The target is malate dehydrogenase, the enzyme that interconverts malate and oxaloacetate. The sequence used here may be only part of it.

Target: MKVAVLGAAGGIGQALALLLKTQLPSGSELSLYDIAPVTPGVAVDLSHIPTAVKIKGFSGEDATPALEGADVVLISAGVARKPGMDRSDLFNVNAGIVKNLVQQVAKTCPKACIGISLTRLTPQLRLLLKC

The binder is a nanobody, with this starting sequence: EVQLQASGGGLVQAGGSLRLSCAASGSGFMLLSDAWYRQSPGKERELVAKSLLGRTSYADSVKGRFTISNDAAKNTVDLQMNSLKPEDTAVYYCNAHVIYDDDDNTPLQEVWGQGTQVTVSS

Modelled complex:
């Protein structure tokens, strides 16, 4: 199966990528995407783990290359709290980012299951997976 | 810190059913994967059932008889065990991988519950 992680350069995204690199079935593909240019480097670091999971990293404004053919898409994107930013400001910014990414997923791989990390939107929740 | 509490073990006749439950307590965490393991005396702990990204897998010895499920509202992971056999007698342990919601530090951690004894009499 193919899994894409959007927001993969963040702390949550890197932990998800590590878990998936080690626990996905043999022959699975793992795509890492983030706007951050370090994202291909995250994929290279994880590629050294000796599992039969293929991993690639993508960066830039367009998630489409990472999303192509994905069966599951996990979104862990968002911005950290900055000085002077209250909780409602953080929610609004992060909700806008997540909405944009969900729209890209719906366009590129409409049959994929979508999992959203609610940690950047709420204090604590499980990964919400909808197929 | 997240803690896992396993329950639902007991004594049951062969062919019977039991439902194990594993409750996660604590705050500031997200559960990423869930599993049930078992260990019989004199044997190594073995994976029984695993759930990852809504997909489940099972040991061959329990396939078709056991079902792993979770309830996000209750923060629980259950193992429904049907058509129990004496060879299913073991201590059952729940396991999860979690991420703590700490501003810039989200370490991946593995957490184990205490065991619950399942005994299947013939």

Numbering is sequential along each chain, not by an antibody scheme. The site combines a greasy helical face of the target (I12, A15, L16, L19, L20), strand residues V3 and L74, and a loop running from T119 to L129. All structures and binding effects here are computed estimates, untested by experiment.

## Trial 1: F29V, L53R

The predicted verdict on F29V with L53R is strongly destabilizing for binding. In the starting design, CDR1's F29 rests on target Q124, while CDR2's L53 nestles among target V3, L20 and L74. The variant cannot be placed reliably, so its contacts are unknown. Burying a charge among those greasy residues is a plausible cause.

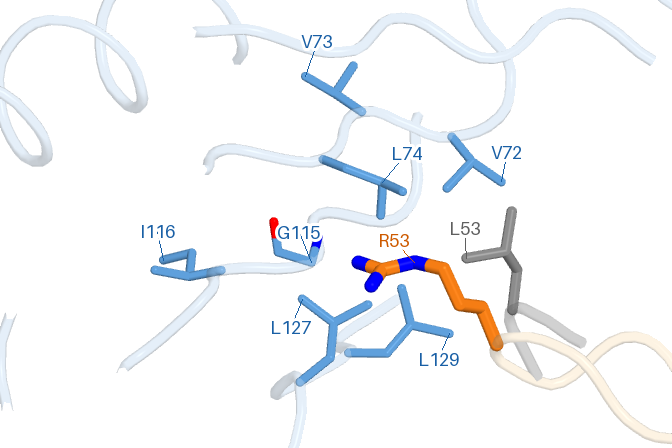
L53R overlaid on the earlier pose near target V72, L74 and L127, with the old side chain gray, the new one orange and target residues blue. In every panel, a dashed line is a polar contact in that particular model; the description keeps to bonds found in a majority of the models.

## Trial 2: F29L, L53F

According to the model, F29L with L53F sharply decreases binding. Both positions stay hydrophobic, yet no dependable pose emerges. A rigid ring may not fit where leucine does, though losing the ring at 29 could also matter.

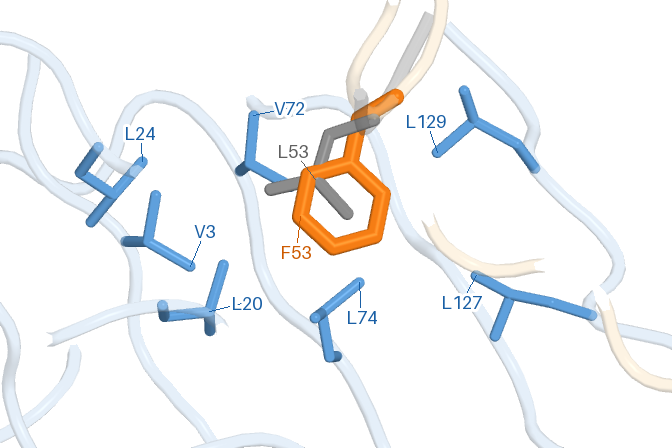
L53F among target V3, L20, L24 and L74.

## Trial 3: L53F, G54Q

If L53F and G54Q are introduced, binding is expected to weaken greatly. Binder G54 only grazes target L129, and glutamine adds bulk there while restricting the backbone. The pose is again uncertain. L53F recurs as a suspect, but is not tested alone.

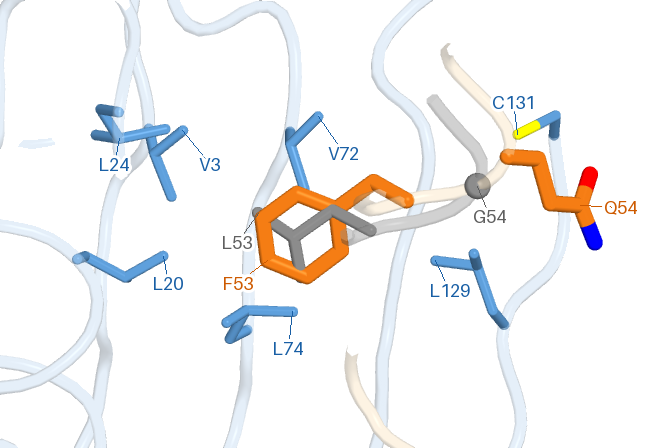
L53F and G54Q near target L20, L74 and L129.

## Trial 4: G28H, L53R

With G28H and L53R, the modelled binder holds the target far more loosely and finds no clear pose. G28, in CDR1, has no lasting target contact to lose, so suspicion falls on the arginine replacing a well-packed leucine.

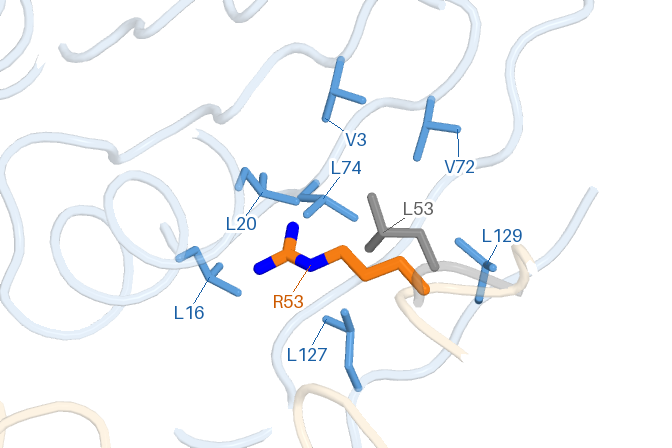
L53R overlaid on the earlier pose, near target V3, L20 and L74.

## Trial 5: D34Q, D104T

Carrying D34Q and D104T, the binder is predicted to grip much worse, with no trustworthy placement. CDR1's D34 forms a salt bridge with target R126, which neutral glutamine cannot reproduce. That seems the likelier cost, since CDR3's D104 merely brushes target A80.

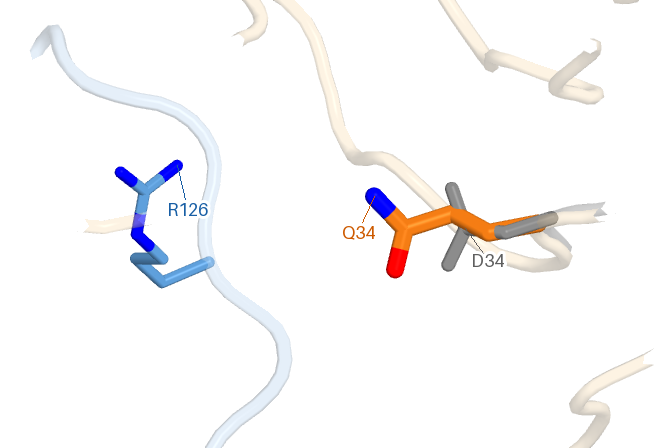
D34Q beside target R126.

## Trial 6: L52R, D103W

The estimate is that L52R with D103W greatly weakens binding, and the pose is unresolved. Binder L52 lies against target L20 and Q23, a partly greasy spot that may reject a charge. Tryptophan also replaces a small acid at the fringe of target R81 and R120.

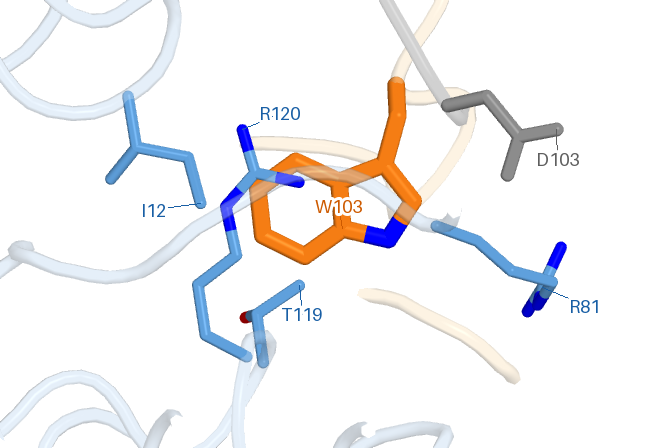
D103W overlaid on the earlier pose, near target R81 and R120.

## Trial 7: G54I, H97N, I99W

For G54I, H97N and I99W together, the computed verdict is heavily destabilizing. In CDR3, H97 leans on target L19, and I99 on target I12 and A15. Tryptophan may be too large for this helical face, but three mutations and no reliable pose leave the cause open.

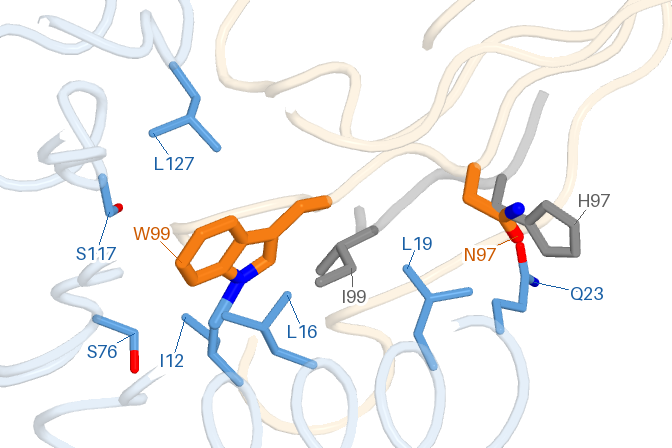
I99W and H97N near target I12, L16, L19 and Q23.

## Trial 8: G28F, F29Y, L31S

The model indicates that G28F, F29Y and L31S greatly reduce binding, leaving the placement uncertain. Binder L31 lies along target R126, and serine offers less surface for that contact. Extra aromatic bulk at 28 and 29 might also disturb CDR1. The starting design is still the running best.

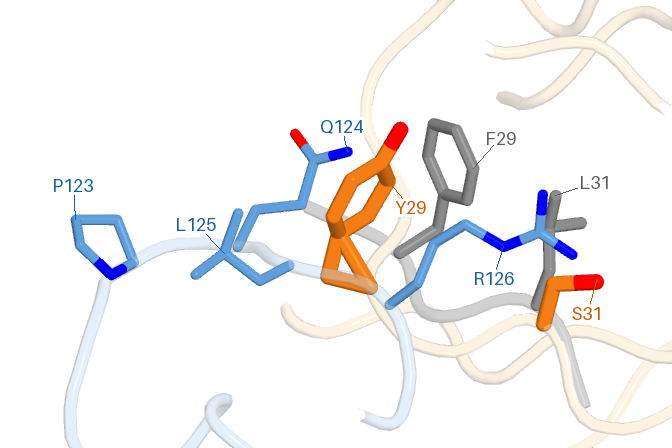
F29Y and L31S overlaid on the earlier pose, beside target Q124, L125 and R126.

## Trial 9: D103E, T106S

If D103E and T106S are made, binding is predicted to improve. CDR3's T106 touches target G11 and hydrogen-bonds to the backbone of G11 and I12. Serine sits against both without those bonds, while E103 gives up aspartate's faint contact with target R81 and R120. Elsewhere, binder H97 gains a hydrogen bond to target Q23. The local contacts do not explain the gain, though CDR3 may settle differently. Both mutations enter the running best.

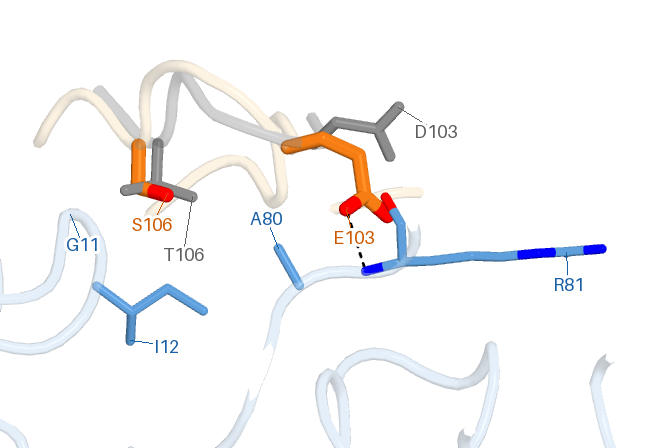
T106S and D103E near target G11, I12, A80 and R81.

## Trial 10: M30Y, D101L

With M30Y and D101L, the binder is expected to attach far more loosely, and no convincing pose appears. CDR1's flexible M30 fits against target S117 and L127, where tyrosine may be too stiff. Leucine also removes the acid of CDR3's D101, which sits on target T119.

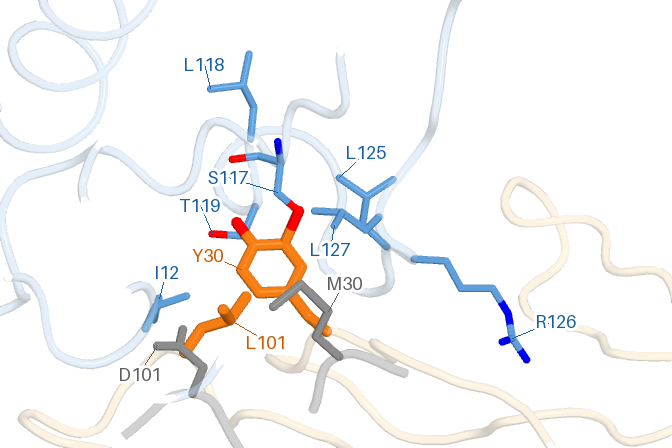
M30Y and D101L near target S117, T119 and L127.

## Trial 11: L31I, I99V

Given L31I and I99V, the modelled binder grips better. In the running best, L31 has no steady contact. I31 lies against target R126, and its backbone hydrogen-bonds to the backbone of target L125 and L127. Isoleucine favors an extended backbone, which may encourage this pairing.

The smaller V99 keeps target I12 and A15 but lets go of L16, while binder L52 gains target L19 and binder L108 gains target A15. Neither mutation can be credited alone, and both are carried forward.

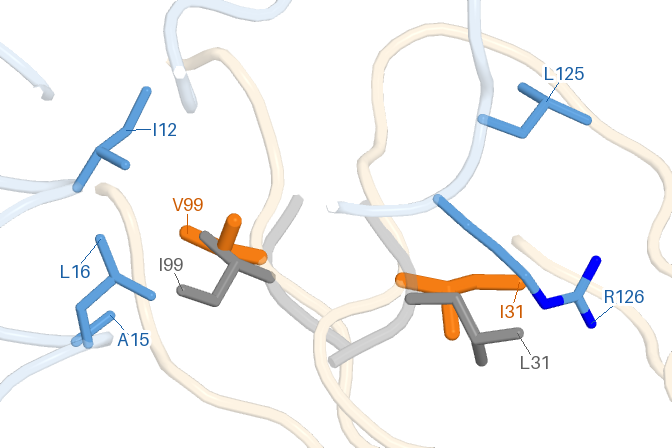
I99V and L31I near target I12, A15, L125 and R126.

## Trial 12: F29N, R55F

The prediction is that F29N with R55F weakens binding severely. F29 now only skims target L125, and asparagine skims L125 and T119. In CDR2, F55 keeps arginine's contact with target M1 and adds L24, but binder L53 loses target V3. The new contact may come at the expense of how CDR2 is seated.

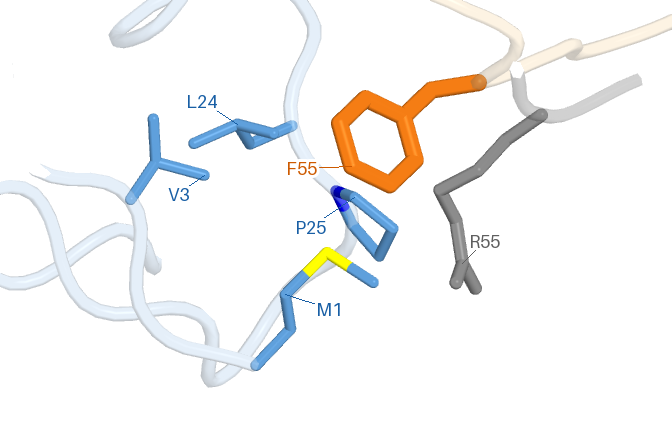
R55F near target M1, V3 and L24.

## Trial 13: D34G, D101E

The computed verdict on D34G with D101E is destabilizing. Glycine removes the salt bridge to target R126. In the running best, D101 hydrogen-bonds to target T119 and forms a salt bridge with R120, whereas the longer glutamate rests on target L125 instead. Binder M30 gains target I12, but binder L53 and L108 lose target V3 and A15, respectively. Position 101 appears to need the right reach as well as charge.

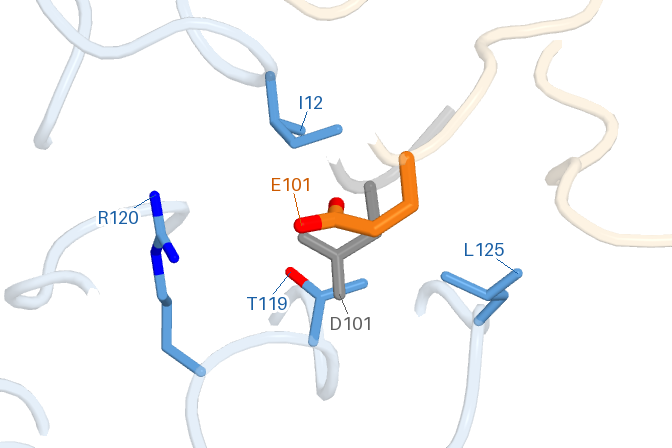
D101E near target T119, R120 and L125.

## Trial 14: D101Q, L108M

In the model, D101Q with L108M decreases binding steeply. Q101 still touches target T119 and makes a backbone hydrogen bond with R120, but the salt bridge is gone. M108 keeps leucine's contacts with target L18 and L19 while losing A15. Binder M30 also leaves target R126, and binder L52 leaves target L20, suggesting a wider loosening.

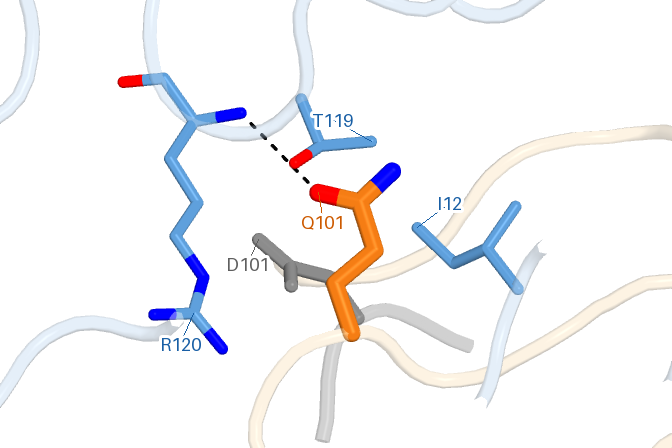
D101Q beside target I12, T119 and R120.

## Trial 15: V99E, S106W

If V99E and S106W are introduced, predicted binding falls greatly. E99 loses target A15 and brings a charge against greasy I12. W106 gives up serine's fit on target G11 and I12 and only brushes A15. Binder D101 loses its salt bridge, and binder L52 loses target L19. Charge and bulk both look poorly suited to this end of the helix.

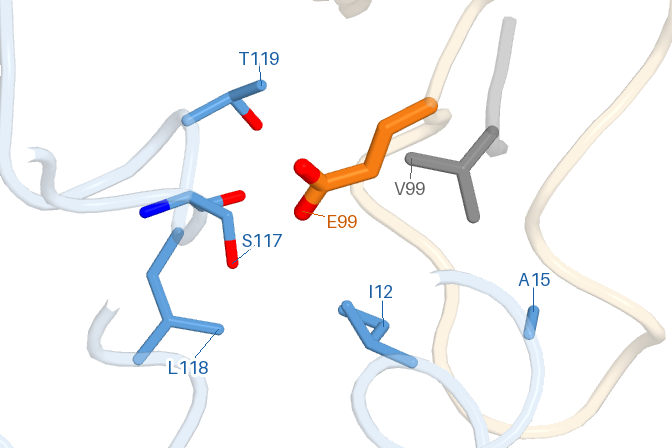
V99E near target I12, A15 and T119.

## Trial 16: D34E, K50R, Q109L

With D34E, K50R and Q109L, the binder is predicted to bind more tightly. E34 preserves the salt bridge to target R126. In CDR2, K50 scarcely reaches target Q23, whereas arginine lies against it and forms a hydrogen bond. Position 109 has no steady contact before or after.

Binder S33 also gains a hydrogen bond to target Q23, binder L52 reaches target L24, and framework N70 meets target R126. The richer network around Q23 plausibly helps, though no mutation is isolated. All three are kept.

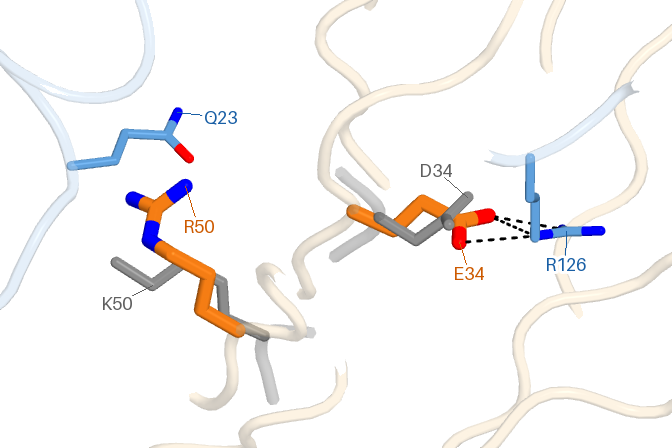
K50R and D34E beside target Q23 and R126.

## What the target wants

The best design comes from trial 16 and carries L31I, D34E, K50R, I99V, D103E, T106S and Q109L. Its modelled interface is confident, and its predicted binding is far better than that of the starting design.

Final sequence: EVQLQASGGGLVQAGGSLRLSCAASGSGFMILSEAWYRQSPGKERELVARSLLGRTSYADSVKGRFTISNDAAKNTVDLQMNSLKPEDTAVYYCNAHVVYDDEDNSPLLEVWGQGTQVTVSS

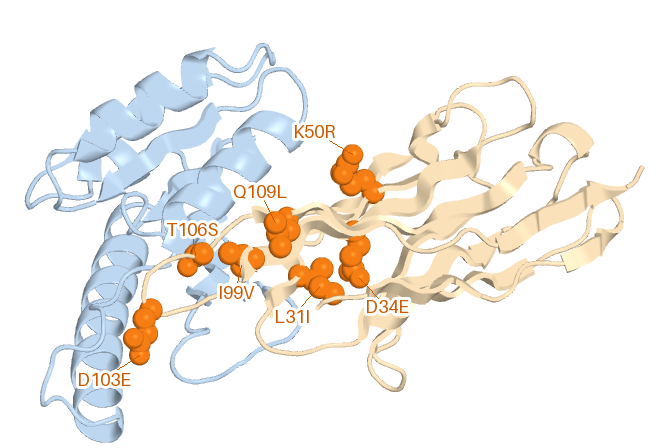
The final complex, with the target pale blue, the binder pale orange and side chains that differ from the start as orange spheres.

The predictions favor aliphatic side chains on the target's greasy surface: binder L32, L52, L53, V99 and L108 cover the helix and the neighboring V3 and L74. Small S106 suits target G11 and I12, while binder M30 and I31 follow the loop around target L125 to L127.

Polar contacts complete the interface. The predictions favor an acid at binder position 34 for target R126, aspartate specifically at 101 for target R120, and hydrogen-bonding partners at 33, 50 and 97 for target Q23.

They argue against removing either acid, placing charges at 52, 53 or 99, and adding aromatic bulk at 30, 53, 99 or 106. Because mutations always come in groups, these remain inferences about individual positions.